Biochemist: The target is large ribosomal subunit protein bL21 from Wigglesworthia glossinidia brevipalpis: MYAIFKINGVQYKAKSGSVVCLNKISGDIGSTIEIKKIMALFNDEKIIFGQPFIKNSRIIATIKKHINGKKISIVKFSRRKHFKKITGYRQKLTNIKIIDICC

The starting antibody Fv, numbered sequentially along its heavy (H:) and light (L:) chains, is: VH: QVQLVQSGAEVKKPGASVKVSCKASGYTSTKYLHHWVRQAPGQGLEWMGYILMASGYTKYNEKFKGKATMTSDTSASTAYMELSSLRSDDTAVYYCARNSHGHEAIAYWGQGTTVTVSS VL: DIVMTQSPSTLSASVGDRVTITCKASQSIEDDLAWYQQKPGKAPKLLISDADILQSGVPSRFSGSGSGTEFTLTISSLQPDDFATYFCQQYYIAPLTFGQGTKLEIK

Predicted complex (target, then binder):
């Protein structure tokens, strides 16, 4: 079984036992978070979709670590100014371990 | 310092119930899963389930569904486990426990509560 | 459920010996494996997490290794305090499961 869930406006996909790399969230390493914004659940036999979120479902996860991501390039286009801008920044990330996906 | 203090030993007759308590101190108990683990005399360890105190969410090992009921009182920082319809093979030491700081492995254990079921 | 199988079930050794206990998982658990020491009448004590991370306050003679399905706990020079029962445990997915234990006895 895996899920599509939403944290701080961003969608992620994960299954039980997997580590998911998120945009940074607050919390102590080793602490548990509960994710209730679940958009879809998939198992071998069926798919459940939320409207927009599935009721009475949750993901239980543990914060593994907070890390600095790889440097990425941001490309901006401006039709009015006819230019392309590229800037680099380092993304702050949080790894979580998916303990349980339930409904 | 992290501490888990369990209620004292219990002697019960078959068919009775028992409620074991686990008082957490030295940390924010609502931020961690609390596990219950059983050890029958001379036997290995069996994971019974966990509770997230913040929401009361529970996950049970299928073996113990219908036998064990886990609850919590967040204002008292206390987890509870009730065992119903006790049988002699429910005789065991029951531990509450919490994961380590920094990972999911269980690191902090209560002292254990011995439950003895005898006629 | 992931079955955890320890070997040997009982191990006799002398102070100063190097001992190794093996734990096998019925499927890959990556490195989500813990080792515990338990003495009679006491709660288990976490020795190793994530297969090879020694816990604070645990003597350096203890070490863990392995990943996937096969794991080992090694005590490099056995001390009198080390005679106990040892358990492995996976925390990759629920239900969490323990090995059956290895009793380490004085020879």
């Amino acid at each position: 079984m895996y899920a599509i869930f939403k944290i701080n406006g961003v969608q992620y996909k994960a299954k039980s036992g997997s580590v998911v790399c998120l945009n940074k969230i607050s919390g102590d390493i080793g602490s548990t978070i509960e994710i209730k914004k679940i958009m879809a659940l998939f198992n071998d036999e069926k798919i459940i979709f939320g409207q927009p979120f599935i009721k009475n479902s949750r993901i239980i996860a543990t914060i593994k670590k907070h890390i600095n991501g790889k440097k990425i390039s941001i490309v901006k286009f401006s039709r009015r100014k006819h230019f392309k801008k590229i800037t680099g920044y380092r993304q702050k990330l949080t790894n979580i371990k998916i303990i349980d996906i339930c409904c | 310092q992290v501490q888990l203090v369990q209620s004292g030993a219990e002697v019960k007759k078959p068919g009775a119930s028992v409620k074991v308590s686990c008082k957490a101190s030295g940390y924010t108990s609502t931020k961690y899963l609390h596990h219950w683990v059983r050890q029958a005399p001379g036997q290995g360890l069996e994971w019974m389930g966990y509770i997230l105190m913040a929401s009361g969410y529970t996950k049970y090992n299928e073996k113990f569904k219908g036998k064990a009921t886990m609850t919590s009182d967040t204002s008292a920082s206390t987890a509870y486990m009730e065992l119903s319809s006790l049988r002699s093979d429910d005789t065991a030491v029951y531990y509450c426990a919490r994961n380590s700081h920094g990972h999911e492995a269980i690191a902090y254990w209560g002292q254990g509560t011995t439950v003895t079921v005898s006629s | 459920d992931i079955v955890m199988t320890q070997s040997p079930s009982t191990l006799s050794a002398s102070v100063g010996d190097r001992v190794t206990i093996t734990c096998k998982a019925s499927q890959s658990i990556e490195d989500d494996l813990a080792w515990y020491q338990q003495k009679p009448g006491k709660a288990p004590k976490l020795l190793i997490s994530d297969a090879d991370i020694l816990q604070s306050g645990v003597p350096s003679r203890f070490s863990g290794s392995g990943s996937g399905t096969e794991f080992t706990l090694t005590i490099s020079s056995l001390q009198p305090d080390d005679f106990a029962t040892y358990f492995c445990q996976q925390y990759y997915i629920a239900p969490l499961t323990f090995g059956q234990g290895t009793k380490l006895e004085i020879k």

Structural biologist: All the structures and effects we discuss are model predictions, untested by experiment.

Biochemist: What does L:tyrosine 92 to histidine do? In CDR-L3, that tyrosine rests against target Gly17.

Structural biologist: It is predicted to strengthen binding slightly, making this mutant the reference, our best design so far. Histidine also rests against Gly17, so the contacts leave the gain unexplained.

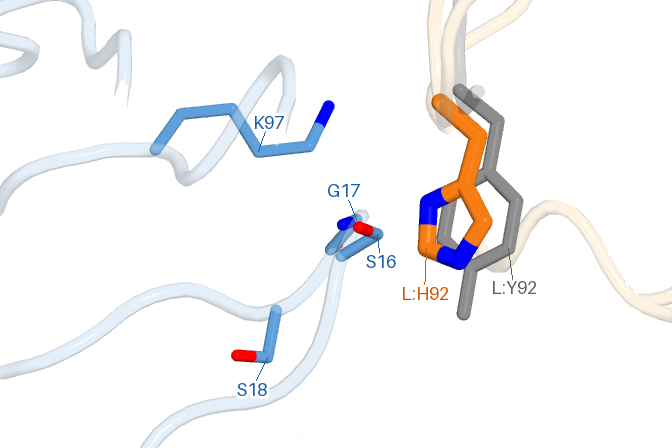
L:tyrosine 92 to histidine near Gly17, with the old side chain gray, the new orange and target residues blue. Dashes in these pictures mark polar contacts in a single prediction; the discussion ignores those that don't recur across predictions.

Biochemist: Consider H:leucine 52 to tyrosine and H:tyrosine 57 to arginine in CDR-H2, with H:glutamate 104 to aspartate in CDR-H3.

Structural biologist: On the target, H:Leu52 touches Thr32 and Glu34; H:Tyr57 covers Arg58, Ile60 and Cys102 and hydrogen-bonds to Asp100; H:Glu104 touches Thr62 and Lys97 and pairs with Lys64. The combination is predicted to weaken binding and is dropped. H:Tyr52 adds Ile60, H:Asp104 pairs with Lys97, and H:Arg57 pairs with Glu34, which loses its bond to H:Ser55. Repulsion between H:Arg57 and nearby target Arg58 may contribute.

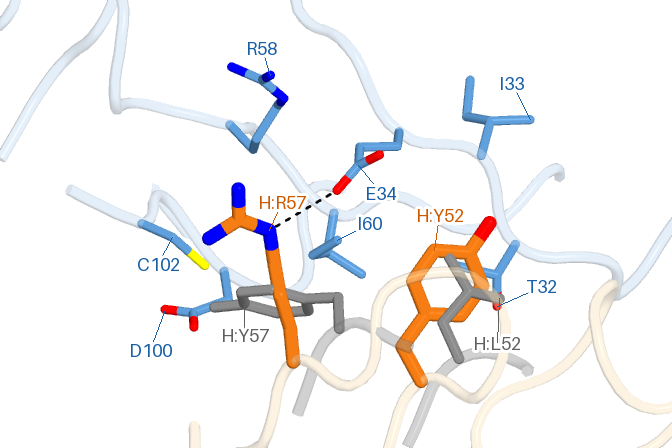
H:tyrosine 57 to arginine and H:leucine 52 to tyrosine near target Glu34 and Arg58.

Biochemist: What about H:tyrosine 57 to threonine, removing the ring over target Ile60 and Cys102?

Structural biologist: Predicted binding hardly changes, so the reference stays. Threonine hydrogen-bonds to target Glu34 and Arg58, perhaps offsetting the lost packing.

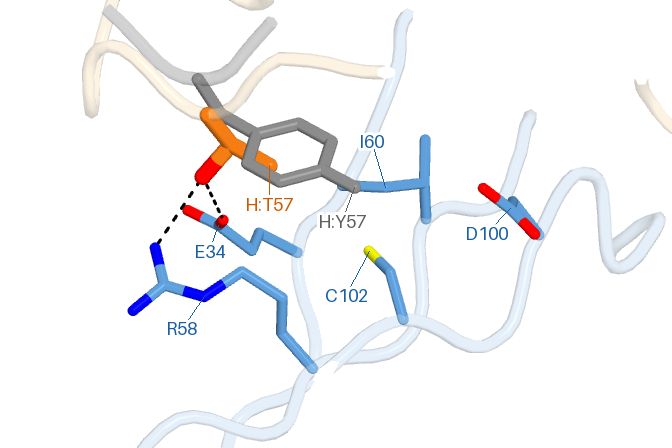
H:tyrosine 57 to threonine near target Glu34, Arg58 and Ile60.

Biochemist: And H:glutamate 104 to aspartate alone, shortening the partner of target Lys64?

Structural biologist: Binding is predicted to hold steady, and glutamate remains. Aspartate hydrogen-bonds to target Thr62 and pairs with Lys97, apparently trading one salt bridge for another.

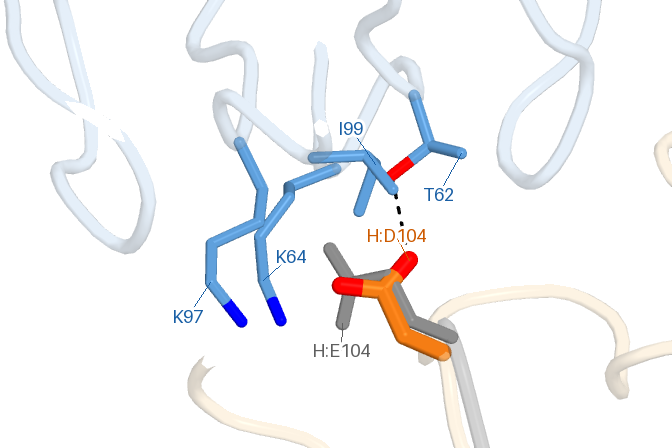
H:glutamate 104 to aspartate near target Thr62, Lys64 and Lys97.

Biochemist: How about H:histidine 101 to glycine in CDR-H3, with L:histidine 92 to tyrosine and L:alanine 94 to leucine in CDR-L3?

Structural biologist: Beforehand, H:His101 shares a backbone hydrogen bond with target Gly30, L:His92 touches Gly17, and L:Ala94 grazes Ile99. This mutant is predicted to boost binding and becomes the reference. Glycine keeps the backbone bond, while the restored tyrosine touches Gly17 and bonds through its backbone to Lys97. Leucine reaches across target Ile99 and Asp100, plausibly burying more nonpolar surface, though no replacement can be credited alone.

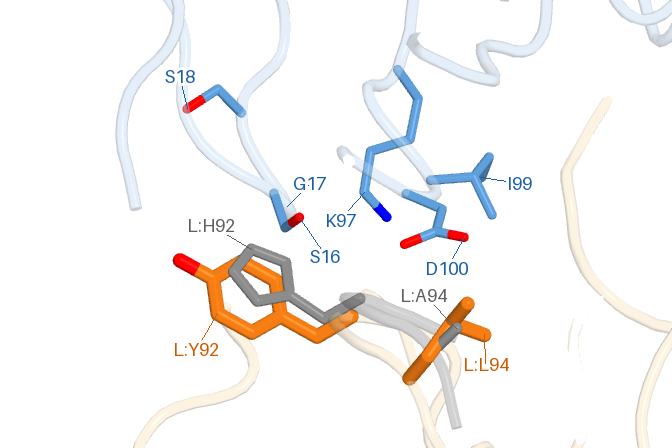
L:histidine 92 to tyrosine and L:alanine 94 to leucine near target Gly17, Ile99 and Asp100.

Biochemist: What happens with H:leucine 52 to tyrosine by itself, against target Thr32 and Glu34?

Structural biologist: The replacement is predicted to strengthen binding and joins the reference. Tyrosine keeps both contacts and hydrogen-bonds to the Thr32 backbone. A ring with a polar tip probably suits this polar stretch of strand.

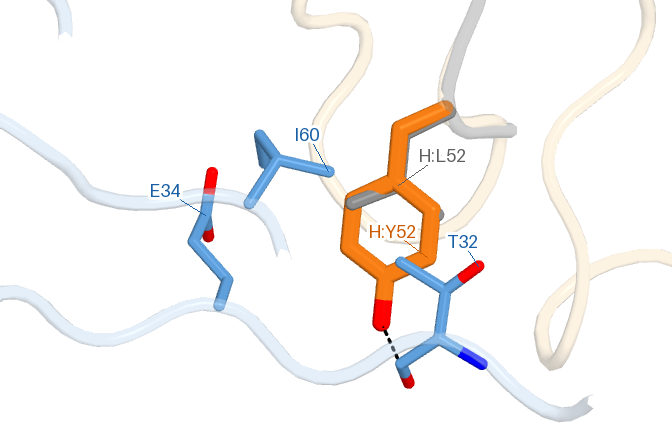
H:leucine 52 to tyrosine near target Thr32, Glu34 and Ile60.

Biochemist: Take H:asparagine 99 to proline and H:glycine 102 to glutamate in CDR-H3, plus L:leucine 96 to tyrosine in CDR-L3.

Structural biologist: H:Asn99 bonds to target Gly30's backbone, the H:Gly102 backbone bonds to Lys64, and L:Leu96 has no lasting contact. Predicted binding is similar, so none is kept. Both bonds disappear, while H:Glu102 brushes target Ile29 and L:Tyr96 brushes Ile99. Why the losses cost so little is unclear.

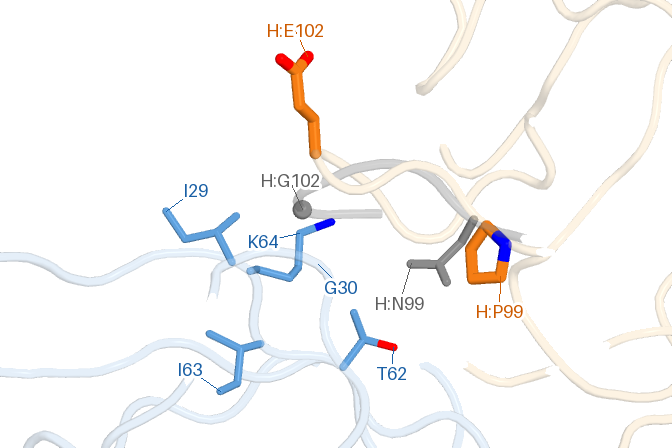
H:glycine 102 to glutamate and H:asparagine 99 to proline near target Ile29, Gly30 and Lys64.

Biochemist: What of H:lysine 31 to asparagine in CDR-H1, H:glycine 102 to tryptophan, and L:tyrosine 91 to tryptophan in CDR-L3?

Structural biologist: H:Lys31 forms a salt bridge with target Asp28, and the three backbones bond to Thr32, Lys64 and Lys97, respectively. Together the replacements are predicted to diminish binding greatly and are discarded. The Thr32 and Lys97 bonds survive, but H:Asn31 touches Ser31 without the salt bridge, and H:Trp102 only skims Ile29. Lost charge pairing and added bulk may compound each other.

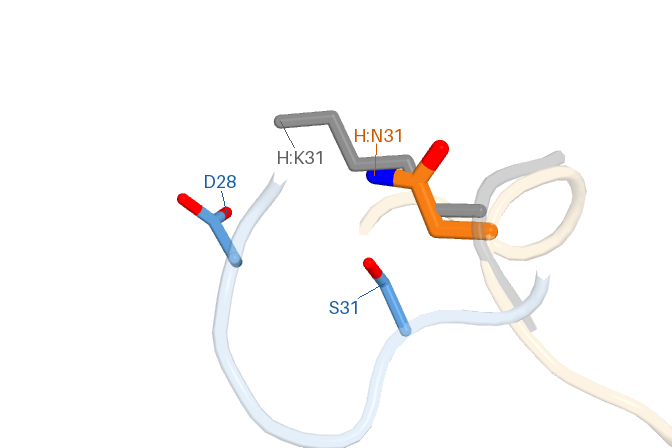
H:lysine 31 to asparagine near target Asp28 and Ser31.

Biochemist: And L:tyrosine 92 to aspartate, where the ring meets target Gly17?

Structural biologist: No appreciable change in binding is predicted; tyrosine stays. Aspartate only grazes target Gly17 and Lys97, suggesting that this packing contributes little.

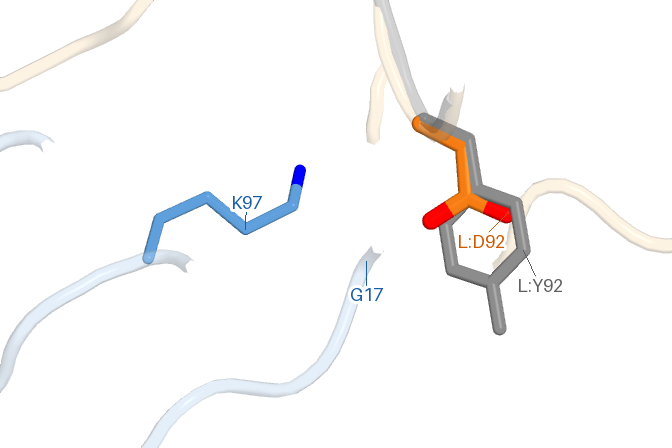
L:tyrosine 92 to aspartate near target Gly17 and Lys97.

Biochemist: How does H:glutamate 104 to aspartate fare in this reference, where glutamate lies against target Lys97 and Ile99?

Structural biologist: Predicted binding again stays level, and the reference stands. Aspartate bonds to target Thr62 and pairs with Lys97 but leaves Ile99, possibly an even exchange.

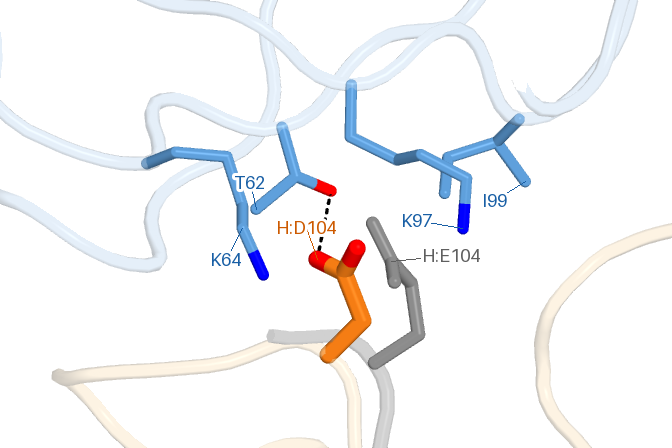
H:glutamate 104 to aspartate near target Thr62, Lys97 and Ile99.

Biochemist: Suppose H:lysine 31 to isoleucine and neighboring H:tyrosine 32 to arginine accompany H:tyrosine 52 to threonine.

Structural biologist: The lysine pairs with target Asp28, H:Tyr32 covers Gly30 and Ser31, and H:Tyr52 holds Thr32 and Glu34. This mutant is predicted to weaken binding sharply and is set aside. Isoleucine loses the salt bridge, arginine hydrogen-bonds to target Ile29, Gly30 and Ser31, and threonine bonds only to Glu34. The new polar bonds seemingly cannot replace both rings and the charge pair.

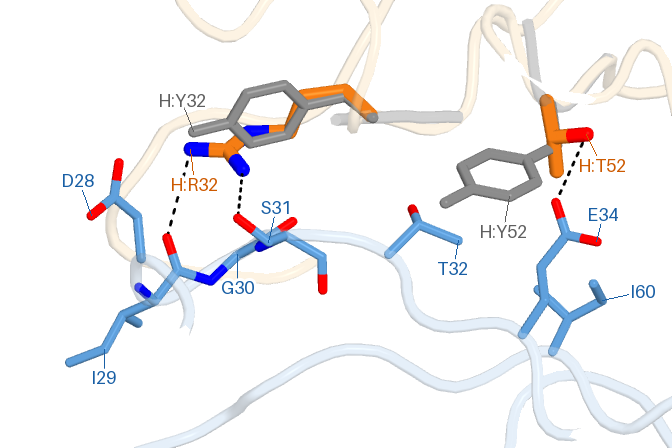
H:tyrosine 32 to arginine and H:tyrosine 52 to threonine near target Gly30, Ser31 and Glu34.

Biochemist: What follows from H:tyrosine 32 to serine, H:serine 55 to threonine and H:glycine 102 to leucine?

Structural biologist: The tyrosine covers target Gly30 and Ser31, H:Ser55 in CDR-H2 bonds to Glu34, and the glycine bonds to Lys64. Binding is predicted to diminish substantially, so the reference is retained. Threonine keeps its bond, but H:Ser32 and H:Leu102 scarcely reach the target, and H:Lys31 loses Asp28. Removing the ring may loosen CDR-H1, although its effect is not isolated.

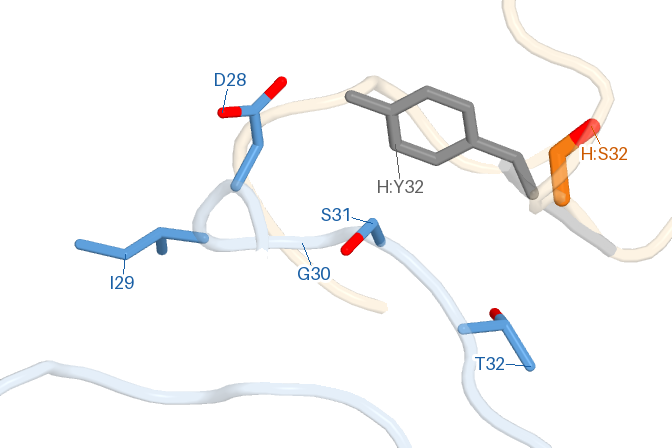
H:tyrosine 32 to serine near target Gly30, Ser31 and Thr32.

Biochemist: What about H:lysine 31 to asparagine alone, removing the charge paired with target Asp28?

Structural biologist: That leaves predicted binding about the same, and lysine stays. Asparagine preserves the backbone bond to target Thr32, so the salt bridge seems dispensable by itself.

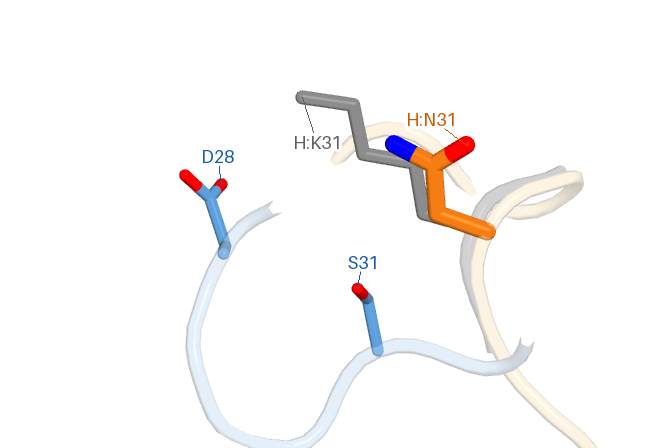
H:lysine 31 to asparagine beside target Asp28 and Ser31.

Biochemist: And H:tyrosine 50 to lysine in CDR-H2? The tyrosine touches target Ile60 and hydrogen-bonds to Asp100.

Structural biologist: It is predicted to weaken binding severely and is not kept. The complex cannot be modelled reliably, so the new contacts are unknown. A flexible, charged chain may substitute poorly for a ring against isoleucine.

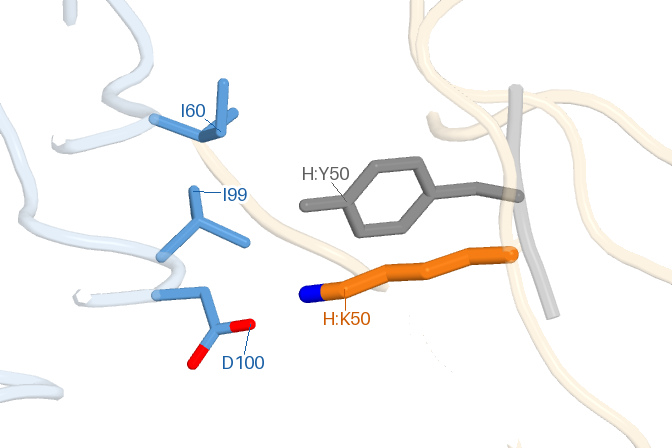
H:tyrosine 50 to lysine near target Ile60, Ile99 and Asp100.

Biochemist: What does H:tyrosine 57 to serine do, given the tyrosine's contacts with target Arg58, Ile60, Asp100 and Cys102?

Structural biologist: Binding is expected to remain comparable, leaving the reference unchanged. Like threonine, serine hydrogen-bonds to target Glu34 and Arg58, which may compensate for the ring.

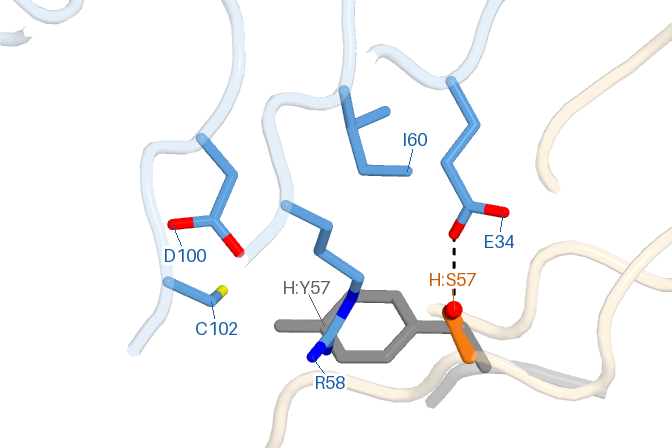
H:tyrosine 57 to serine near target Glu34, Arg58 and Ile60.

Biochemist: And H:lysine 59 to arginine, at CDR-H2's salt bridge with target Asp100?

Structural biologist: Predicted binding barely moves, so lysine remains. Arginine keeps the bridge, suggesting that either positive side chain serves.

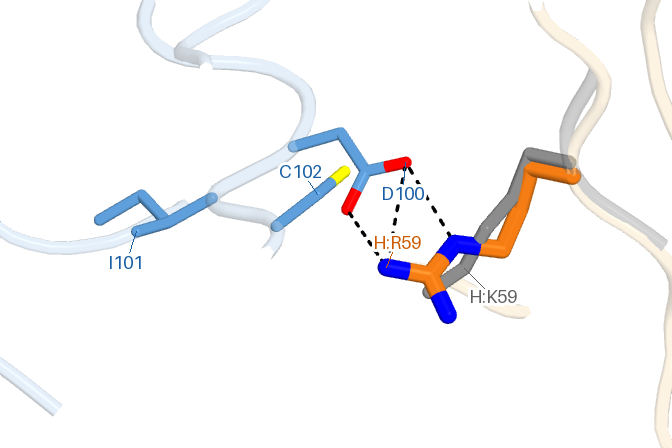
H:lysine 59 to arginine near target Asp100.

Biochemist: Which design comes out best overall?

Structural biologist: The one carrying H:leucine 52 to tyrosine, H:histidine 101 to glycine and L:alanine 94 to leucine. Together they are predicted to strengthen binding greatly over the start, with moderate confidence in the modelled interface: VH: QVQLVQSGAEVKKPGASVKVSCKASGYTSTKYLHHWVRQAPGQGLEWMGYIYMASGYTKYNEKFKGKATMTSDTSASTAYMELSSLRSDDTAVYYCARNSGGHEAIAYWGQGTTVTVSS VL: DIVMTQSPSTLSASVGDRVTITCKASQSIEDDLAWYQQKPGKAPKLLISDADILQSGVPSRFSGSGSGTEFTLTISSLQPDDFATYFCQQYYILPLTFGQGTKLEIK

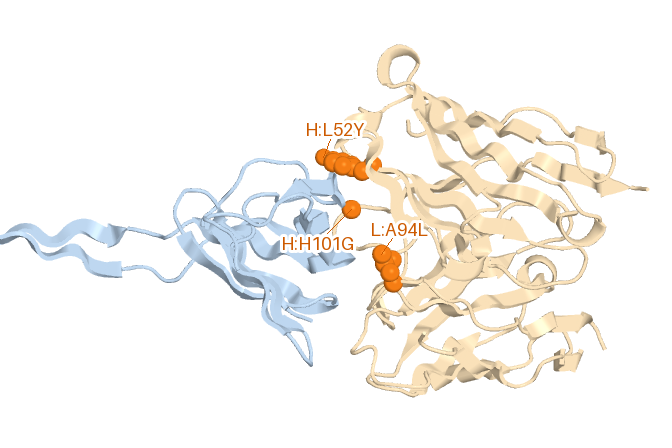
The final complex, with the target pale blue, the binder pale orange and side chains that differ from the start as orange spheres.

Biochemist: What does this target want from a binder?

Structural biologist: The predictions favor aromatic and nonpolar side chains over its strands, edged by hydrogen bonds. H:Tyr50 against target Ile60 and Asp100, and H:Tyr52 against Thr32 and Glu34, have the clearest support. H:Tyr32 over Gly30 and Ser31, L:Leu94 against Ile99, and H:Gly101 are supported only by combined replacements.

They allow more freedom elsewhere: tyrosine or a small hydroxyl residue at H:57, lysine or arginine at H:59, either acid at H:104, and varied side chains at L:92. They argue against lysine at H:50 and, more tentatively, against arginine at H:57 beside target Arg58, or stripping CDR-H1 contacts while also shrinking H:Tyr52 or enlarging H:Gly102.